The target is a bacterial HEPN domain-containing protein.

Target sequence: MKPEQKSLIDYRRYRSEDCLKEAELLIQHNHFNAAVNRLYYACFYIVSALLLSEDMYSAKHSGIISLFNRHWVRHQRVDKSLGRFYKEIFSYRQKGDYDDLVYFEREQAELLYQEATAFVNILKSKLP

Starting nanobody, numbered sequentially along the chain: QVQLQESGGGLVQAGGSLRLSCAASGSLFNIYMWGWYRQAPGKEREQVAGIYVRGLTDYADSVKGRFTISRDNDTVYLQMNSLKPEDTAVYYCAAVKWKGPVTREFIYYWGQGTQVTVSS

Backbone model:
Amino acid sequence: MKPEQKSLIDYRRYRSEDCLKEAELLIQHNHFNAAVNRLYYACFYIVSALLLSEDMYSAKHSGIISLFNRHWVRHQRVDKSLGRFYKEIFSYRQKGDYDDLVYFEREQAELLYQEATAFVNILKSKLP
Amino acid sequence: QVQLQESGGGLVQAGGSLRLSCAASGSLFNIYMWGWYRQAPGKEREQVAGIYVRGLTDYADSVKGRFTISRDNDTVYLQMNSLKPEDTAVYYCAAVKWKGPVTREFIYYWGQGTQVTVSS
Repeated sequence: MKPEQKSLIDYRRYRSEDCLKEAELLIQHNHFNAAVNRLYYACFYIVSALLLSEDMYSAKHSGIISLFNRHWVRHQRVDKSLGRFYKEIFSYRQKGDYDDLVYFEREQAELLYQEATAFVNILKSKLP
Repeated sequence: QVQLQESGGGLVQAGGSLRLSCAASGSLFNIYMWGWYRQAPGKEREQVAGIYVRGLTDYADSVKGRFTISRDNDTVYLQMNSLKPEDTAVYYCAAVKWKGPVTREFIYYWGQGTQVTVSS
């Protein structure tokens, strides 16, 4: 693995962790929709890091989901529960971005925070 | 605050199966993960399997397809199939609790361990 590729992988891993910390702060201040957005990006960054560690990338968020499902979930390198959660949090982020009437409550945001934390920790453990 | 007792370890021939059980009691709220870990002589303890919040599940690469973690109420199981000599270790049950509702700080509770020995 080239040094510049390792640095980019490390950056994405750190961004993932930072997004979890941002979501924590947002929940503490009752900004639940914004928190769910940060939780999606926490998951996006760690999946992106994982794919880049095998020279895979995409400019589209849906491309990242497709590569993750094809190369990790279908090959049983991670449990299928992770693929289902990633797709779920992606859909929740979109609803919050495009539907002014969608509001997440504290309990929903806290549950998603817990699930995203587990998701990130599991995938972080798969990085070389 | 959490008590864990493993059982089901023993001696088995390569290719055989064992089922480990972990009975949990005490304060079982705010669980981040129920896990199985193992430690072979001279090696660091490693996570073998975990059940996380809302059923997110993970396995170590070395046991995928052979081991299955499951939970029924306050009992956590590890079904171990197609056992190999390199699976020989002390196996520990773990309960990992959140310190708070939106923190990434955890408290680990461990069982006493159960020996699994896989002979050639």

All structures and binding outcomes here were computed, and none was tested by experiment.

The first design made Y52V+F106L in the nanobody. Tyr52, in CDR2, lay against the target's Ala118 and Ile122, while Phe106, in CDR3, only grazed its Thr117 and Asn121. This design was predicted to bind far worse than its parent, the starting sequence. No reliable binding mode emerged. Valine may be too short to cover that hydrophobic patch, though either mutation could have been responsible.

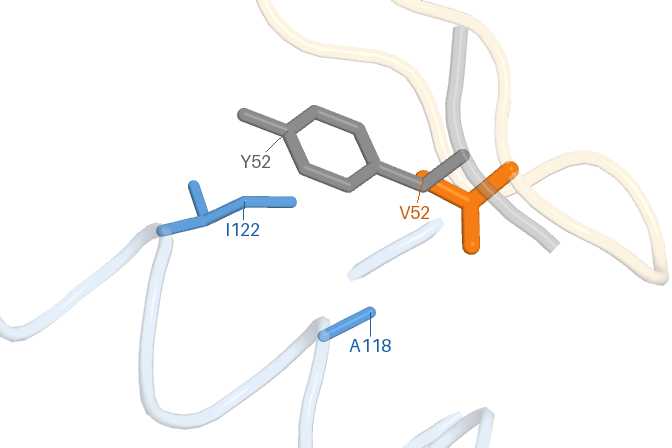
Y52V beside target Ala118 and Ile122, with the old side chain gray, the new one orange and target residues blue. These views use one predicted model apiece and draw its polar contacts as dashes; a bond that most other predictions lack is treated as absent in the text.

Next came R54M+L56Y, both in CDR2. Arg54 formed a salt bridge with the target's Glu115 and touched its Leu111, and Leu56 nestled among its Ser81, Leu82, Glu115 and Phe119. Predicted affinity decreased sharply, and the complex could not be modelled with confidence. Methionine cannot form the salt bridge, and tyrosine may have crowded the leucine's site.

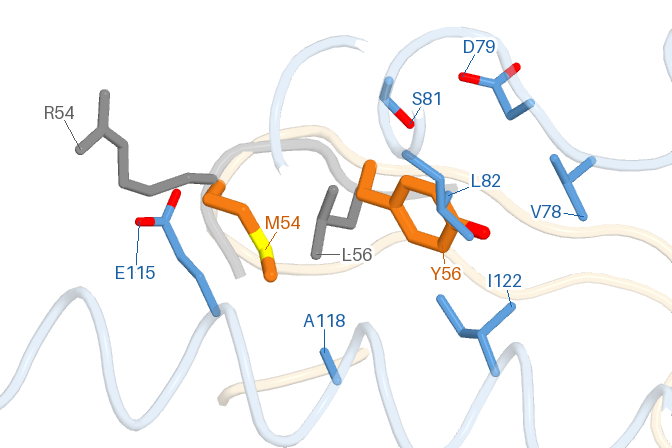
R54M+L56Y with target residues including Ser81, Leu82 and Glu115.

R54N+W98Y paired a different replacement of the arginine with a mutation of CDR3's Trp98, which rested on the target's Gln114 and Thr117. The calculation strongly disfavored it, finding no dependable placement. The lost positive charge was again a suspect, as was the smaller aromatic ring.

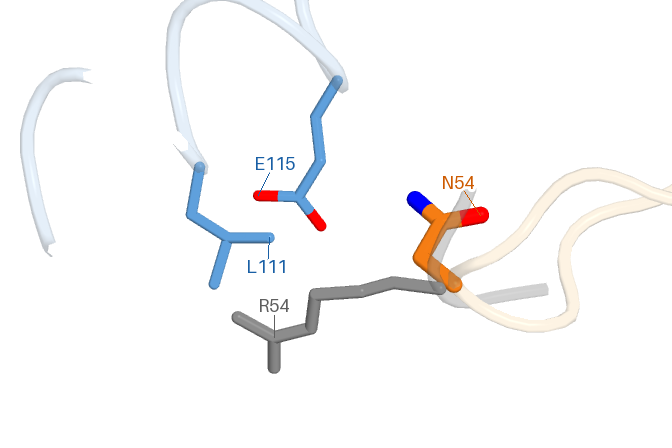
R54N near target Leu111 and Glu115.

L56I+T103R changed the nestled leucine and CDR3's Thr103, which brushed the target's Glu24 and Tyr113. The modelled interface deteriorated. Arg103 remained peripheral, while Ile56 touched only Asp79 and Leu82 on the target, and neighboring Thr57 lost its backbone hydrogen bond to the target's Ser81. Isoleucine branches closer to the backbone than leucine and may have fitted this site poorly.

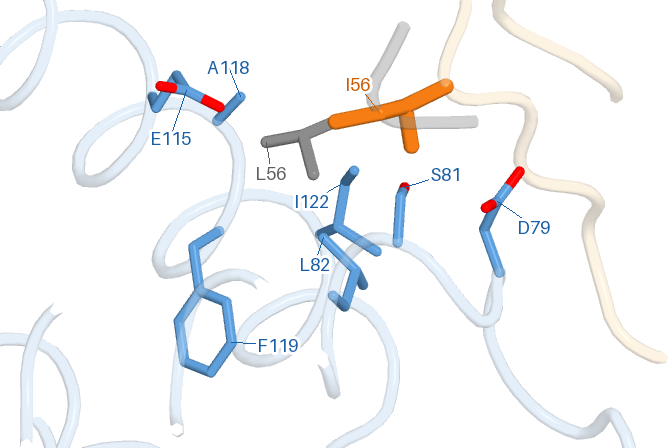
L56I among target residues including Asp79, Ser81, Leu82 and Phe119.

Y32F+D58S altered two polar contacts. Tyr32, in CDR1, lay on the target's Ala118 and hydrogen-bonded to its Asn121. Asp58, in CDR2, touched the target's Ile122 and formed a salt bridge with its Lys126. The design ranked far lower, with no trustworthy model of the complex. Losing the hydroxyl, the charge or both could account for that.

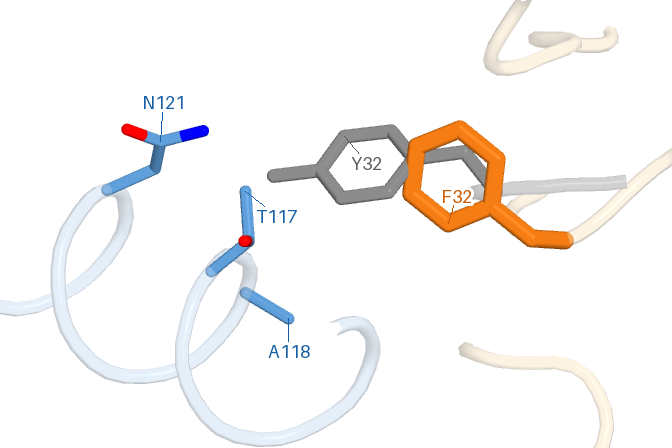
Y32F near target Thr117, Ala118 and Asn121.

Y32K+R54H replaced the nanobody's partners for target Asn121 and Glu115 together. It was predicted to bind much worse, and its placement was uncertain. Lysine lacks tyrosine's flat ring, and histidine is shorter than arginine and mostly uncharged, so both contacts may have suffered.

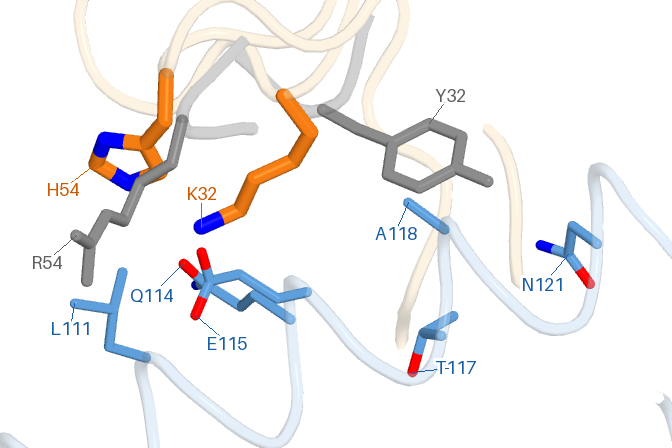
Y32K+R54H with target residues including Glu115, Ala118 and Asn121.

Y32F was then tried alone, removing just the hydroxyl from the ring that met the target's Ala118 and Asn121. Predicted affinity decreased steeply, again without a reliable complex. This mutation was therefore enough to explain the Y32F+D58S result, and the hydrogen bond to Asn121 probably helped hold the nanobody in place.

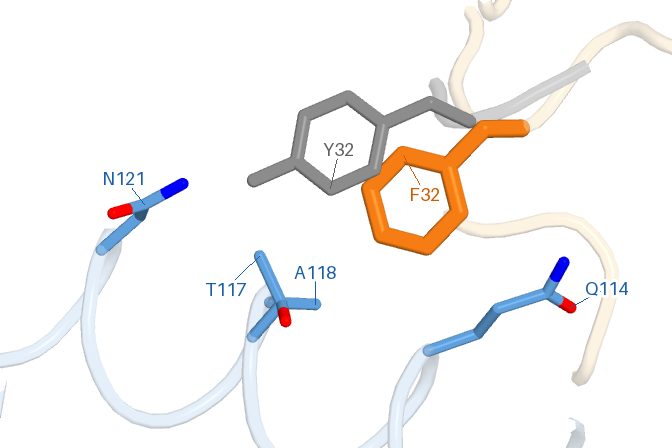
Y32F with target Gln114, Thr117, Ala118 and Asn121.

In T57I+T103G, two threonines were replaced. Thr57, in CDR2, touched the target's Asp79 and made a backbone hydrogen bond with its Ser81, while Thr103 skimmed its Glu24 and Tyr113. The modelled interface improved, and this design became the parent. Ile57 kept both contacts. Gly103 made a backbone hydrogen bond with target Tyr113, which Trp98 now also touched, although a few other contacts were lost. Glycine may have let CDR3 settle differently, or isoleucine may have offered more packing surface, but their effects could not be separated.

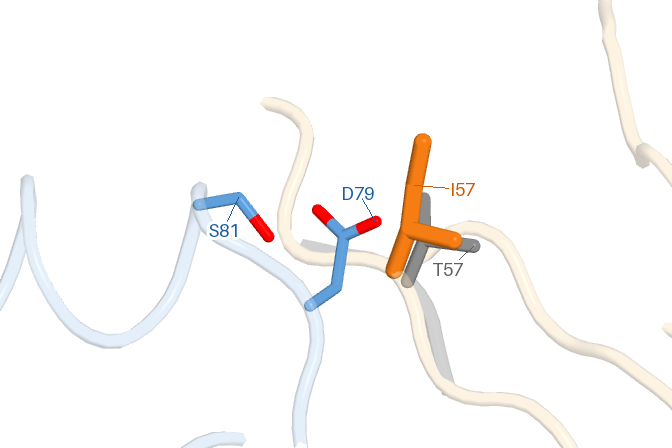
T57I beside target Asp79 and Ser81.

G103Q+Y108D changed the glycine bonded to target Tyr113, along with CDR3's Tyr108, which had no persistent contact with the target. It ranked about level with the parent and was not kept. Neither new residue engaged the target steadily, suggesting that the glycine's hydrogen bond was dispensable.

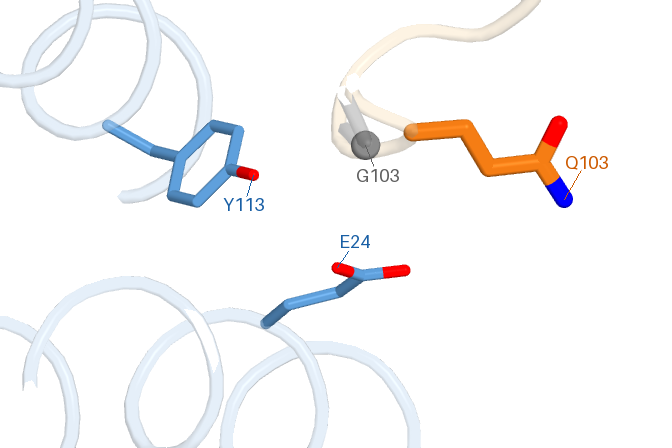
G103Q near target Glu24 and Tyr113.

With Y52R+R104K, the mutations fell on the tyrosine covering target Ala118 and Ile122 and on CDR3's Arg104, which touched the target's Thr117 and lay near its like-charged Lys21 and Lys124. The design was heavily disfavored by the calculation, and no convincing complex formed. R104K preserved the charge, so putting arginine on a hydrophobic patch seemed the likelier cause, though this was not isolated.

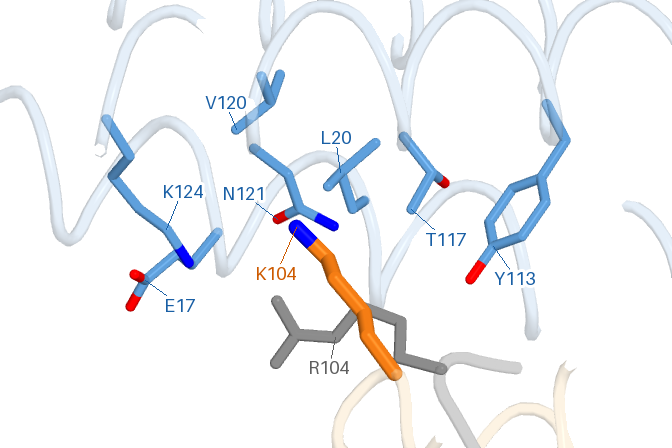
R104K among target residues including Glu17, Thr117 and Lys124.

D58N+Y59F concerned two CDR2 residues that held the target's Lys126, Asp58 by a salt bridge and Tyr59 by a backbone hydrogen bond. Predicted affinity was essentially unchanged, and the parent stayed. Asn58 still touched target Ile122 and now hydrogen-bonded to Lys126, while Phe59 kept the backbone bond. The nanobody's Asp61 took up a salt bridge with that lysine, perhaps compensating for the lost charge.

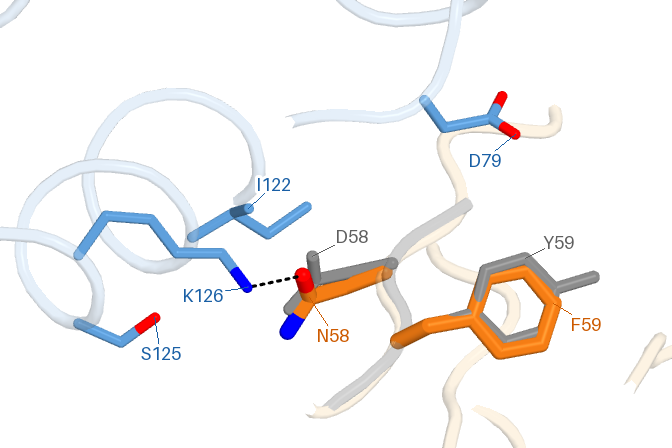
D58N+Y59F with target Asp79, Ile122, Ser125 and Lys126.

W34L replaced a CDR1 tryptophan that had no lasting contact with the target. The calculation showed no real preference, so the mutation was left behind. Leucine also stayed clear of the target, which probably explained the tolerance.

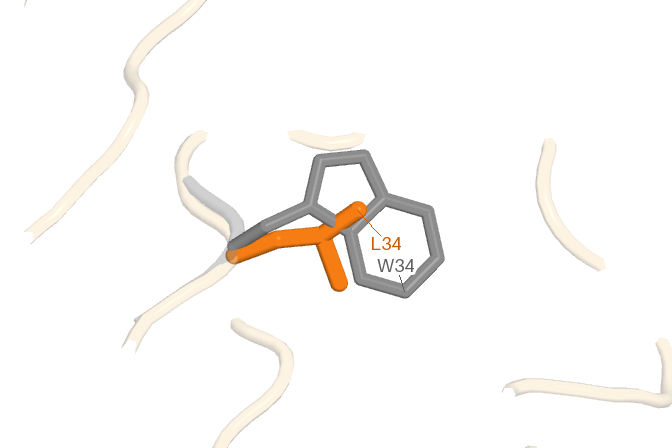
W34L, with no target residue close enough to be drawn.

P101K changed a CDR3 proline that touched the target's Glu110 and made a backbone hydrogen bond with its Gln114. It was predicted to bind about as well as the parent and was not adopted. Lysine kept both contacts but formed no salt bridge with Glu110, so neither the proline ring nor an added charge appeared decisive.

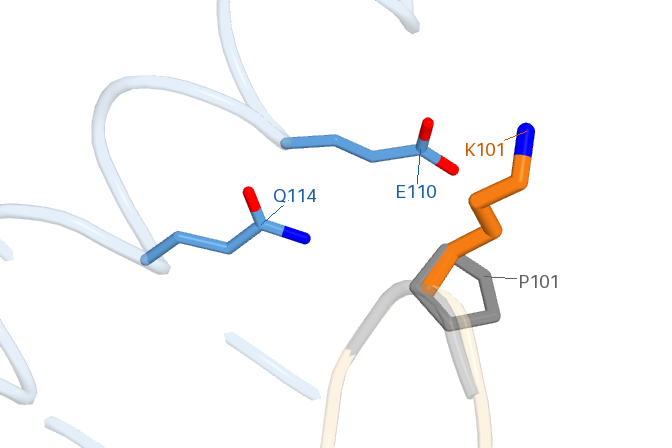
P101K beside target Glu110 and Gln114.

G55S added a small side chain in CDR2, where Gly55 just brushed the target's Ser81. Predicted affinity increased, and this design became the parent. Ser55 itself still only grazed Ser81. Its neighbor Arg54 regained contact with target Leu111 and no longer sat near the like-charged target Arg84, though it lost some packing against Glu115. Serine may have steadied the loop, but D58N+Y59F had shown a similar arginine shift without a gain, so the contacts did not fully explain the result.

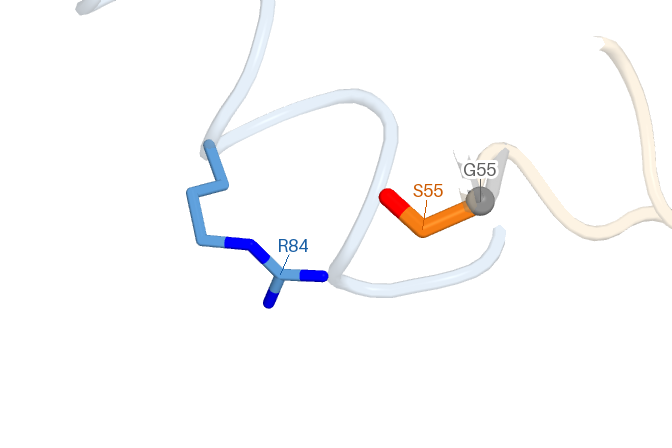
G55S near target Arg84.

R54N+G103T replaced the arginine, which in this parent formed salt bridges with the target's Glu88 and Glu115, and the glycine bonded to its Tyr113. The design ranked far lower and had no dependable binding mode. Threonine at 103 had been compatible with the starting complex, which pointed to the loss of Arg54 as the probable cause.

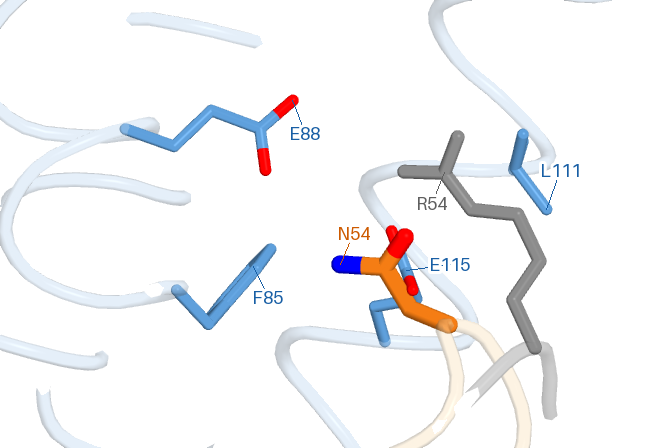
R54N with target Phe85, Glu88, Leu111 and Glu115.

Y32N+G103D changed the tyrosine at target Ala118 and Asn121 together with that same glycine. It was predicted to bind worse and was set aside. Asn32 hydrogen-bonded to the target's Gln114 instead, Asp103 made no steady contact, and Trp98, Pro101 and Val102 in CDR3 each lost one. Unlike phenylalanine, asparagine could still offer a polar contact, but it was probably too short to reproduce tyrosine's. The aspartate may also have contributed.

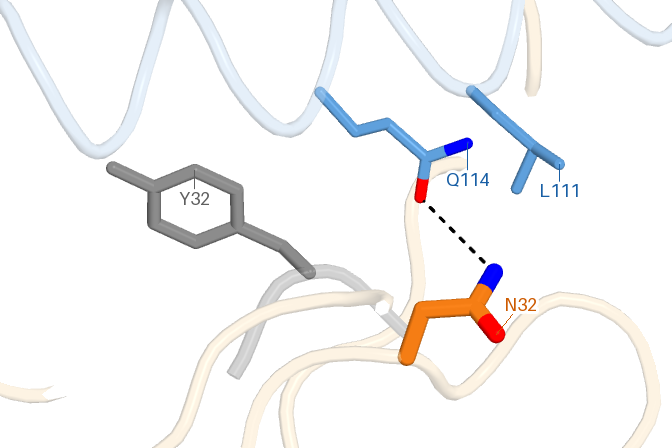
Y32N near target Leu111 and Gln114.

The best design overall carried G55S+T57I+T103G. It ranked far higher than the starting nanobody, and its interface was modelled with confidence.

Final sequence: QVQLQESGGGLVQAGGSLRLSCAASGSLFNIYMWGWYRQAPGKEREQVAGIYVRSLIDYADSVKGRFTISRDNDTVYLQMNSLKPEDTAVYYCAAVKWKGPVGREFIYYWGQGTQVTVSS

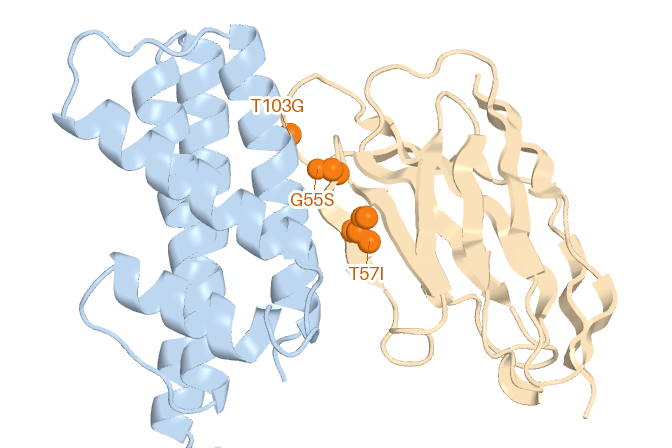
The final complex, with the target pale blue, the nanobody pale orange and side chains that differ from the start as orange spheres.

For this target, the predictions favored a binder that combined hydrophobic cover around the target's Ala118 with well-placed polar contacts. On the nanobody, that meant tyrosine at 32, with its hydroxyl reaching target Asn121, and arginine at 54, facing target Glu88 and Glu115. It also meant Tyr52 over target Ala118 and Ile122, and Leu56 against target Leu82, Phe85 and Phe119. In CDR3, Trp98 and Val102 packed around target Tyr113. Of these preferences, only the one at 32 was isolated by a single mutation.

The calculation also favored serine at nanobody position 55 and, as a pair, isoleucine at 57 with glycine at 103. It tolerated leucine at 34, lysine at 101 and a neutral hydrogen-bonding partner for target Lys126 at 58. The changes to avoid, on these predictions, were removing the Tyr32 hydroxyl and, less certainly, giving up the Arg54 charge, putting a small or charged residue at 52, or reshaping Leu56.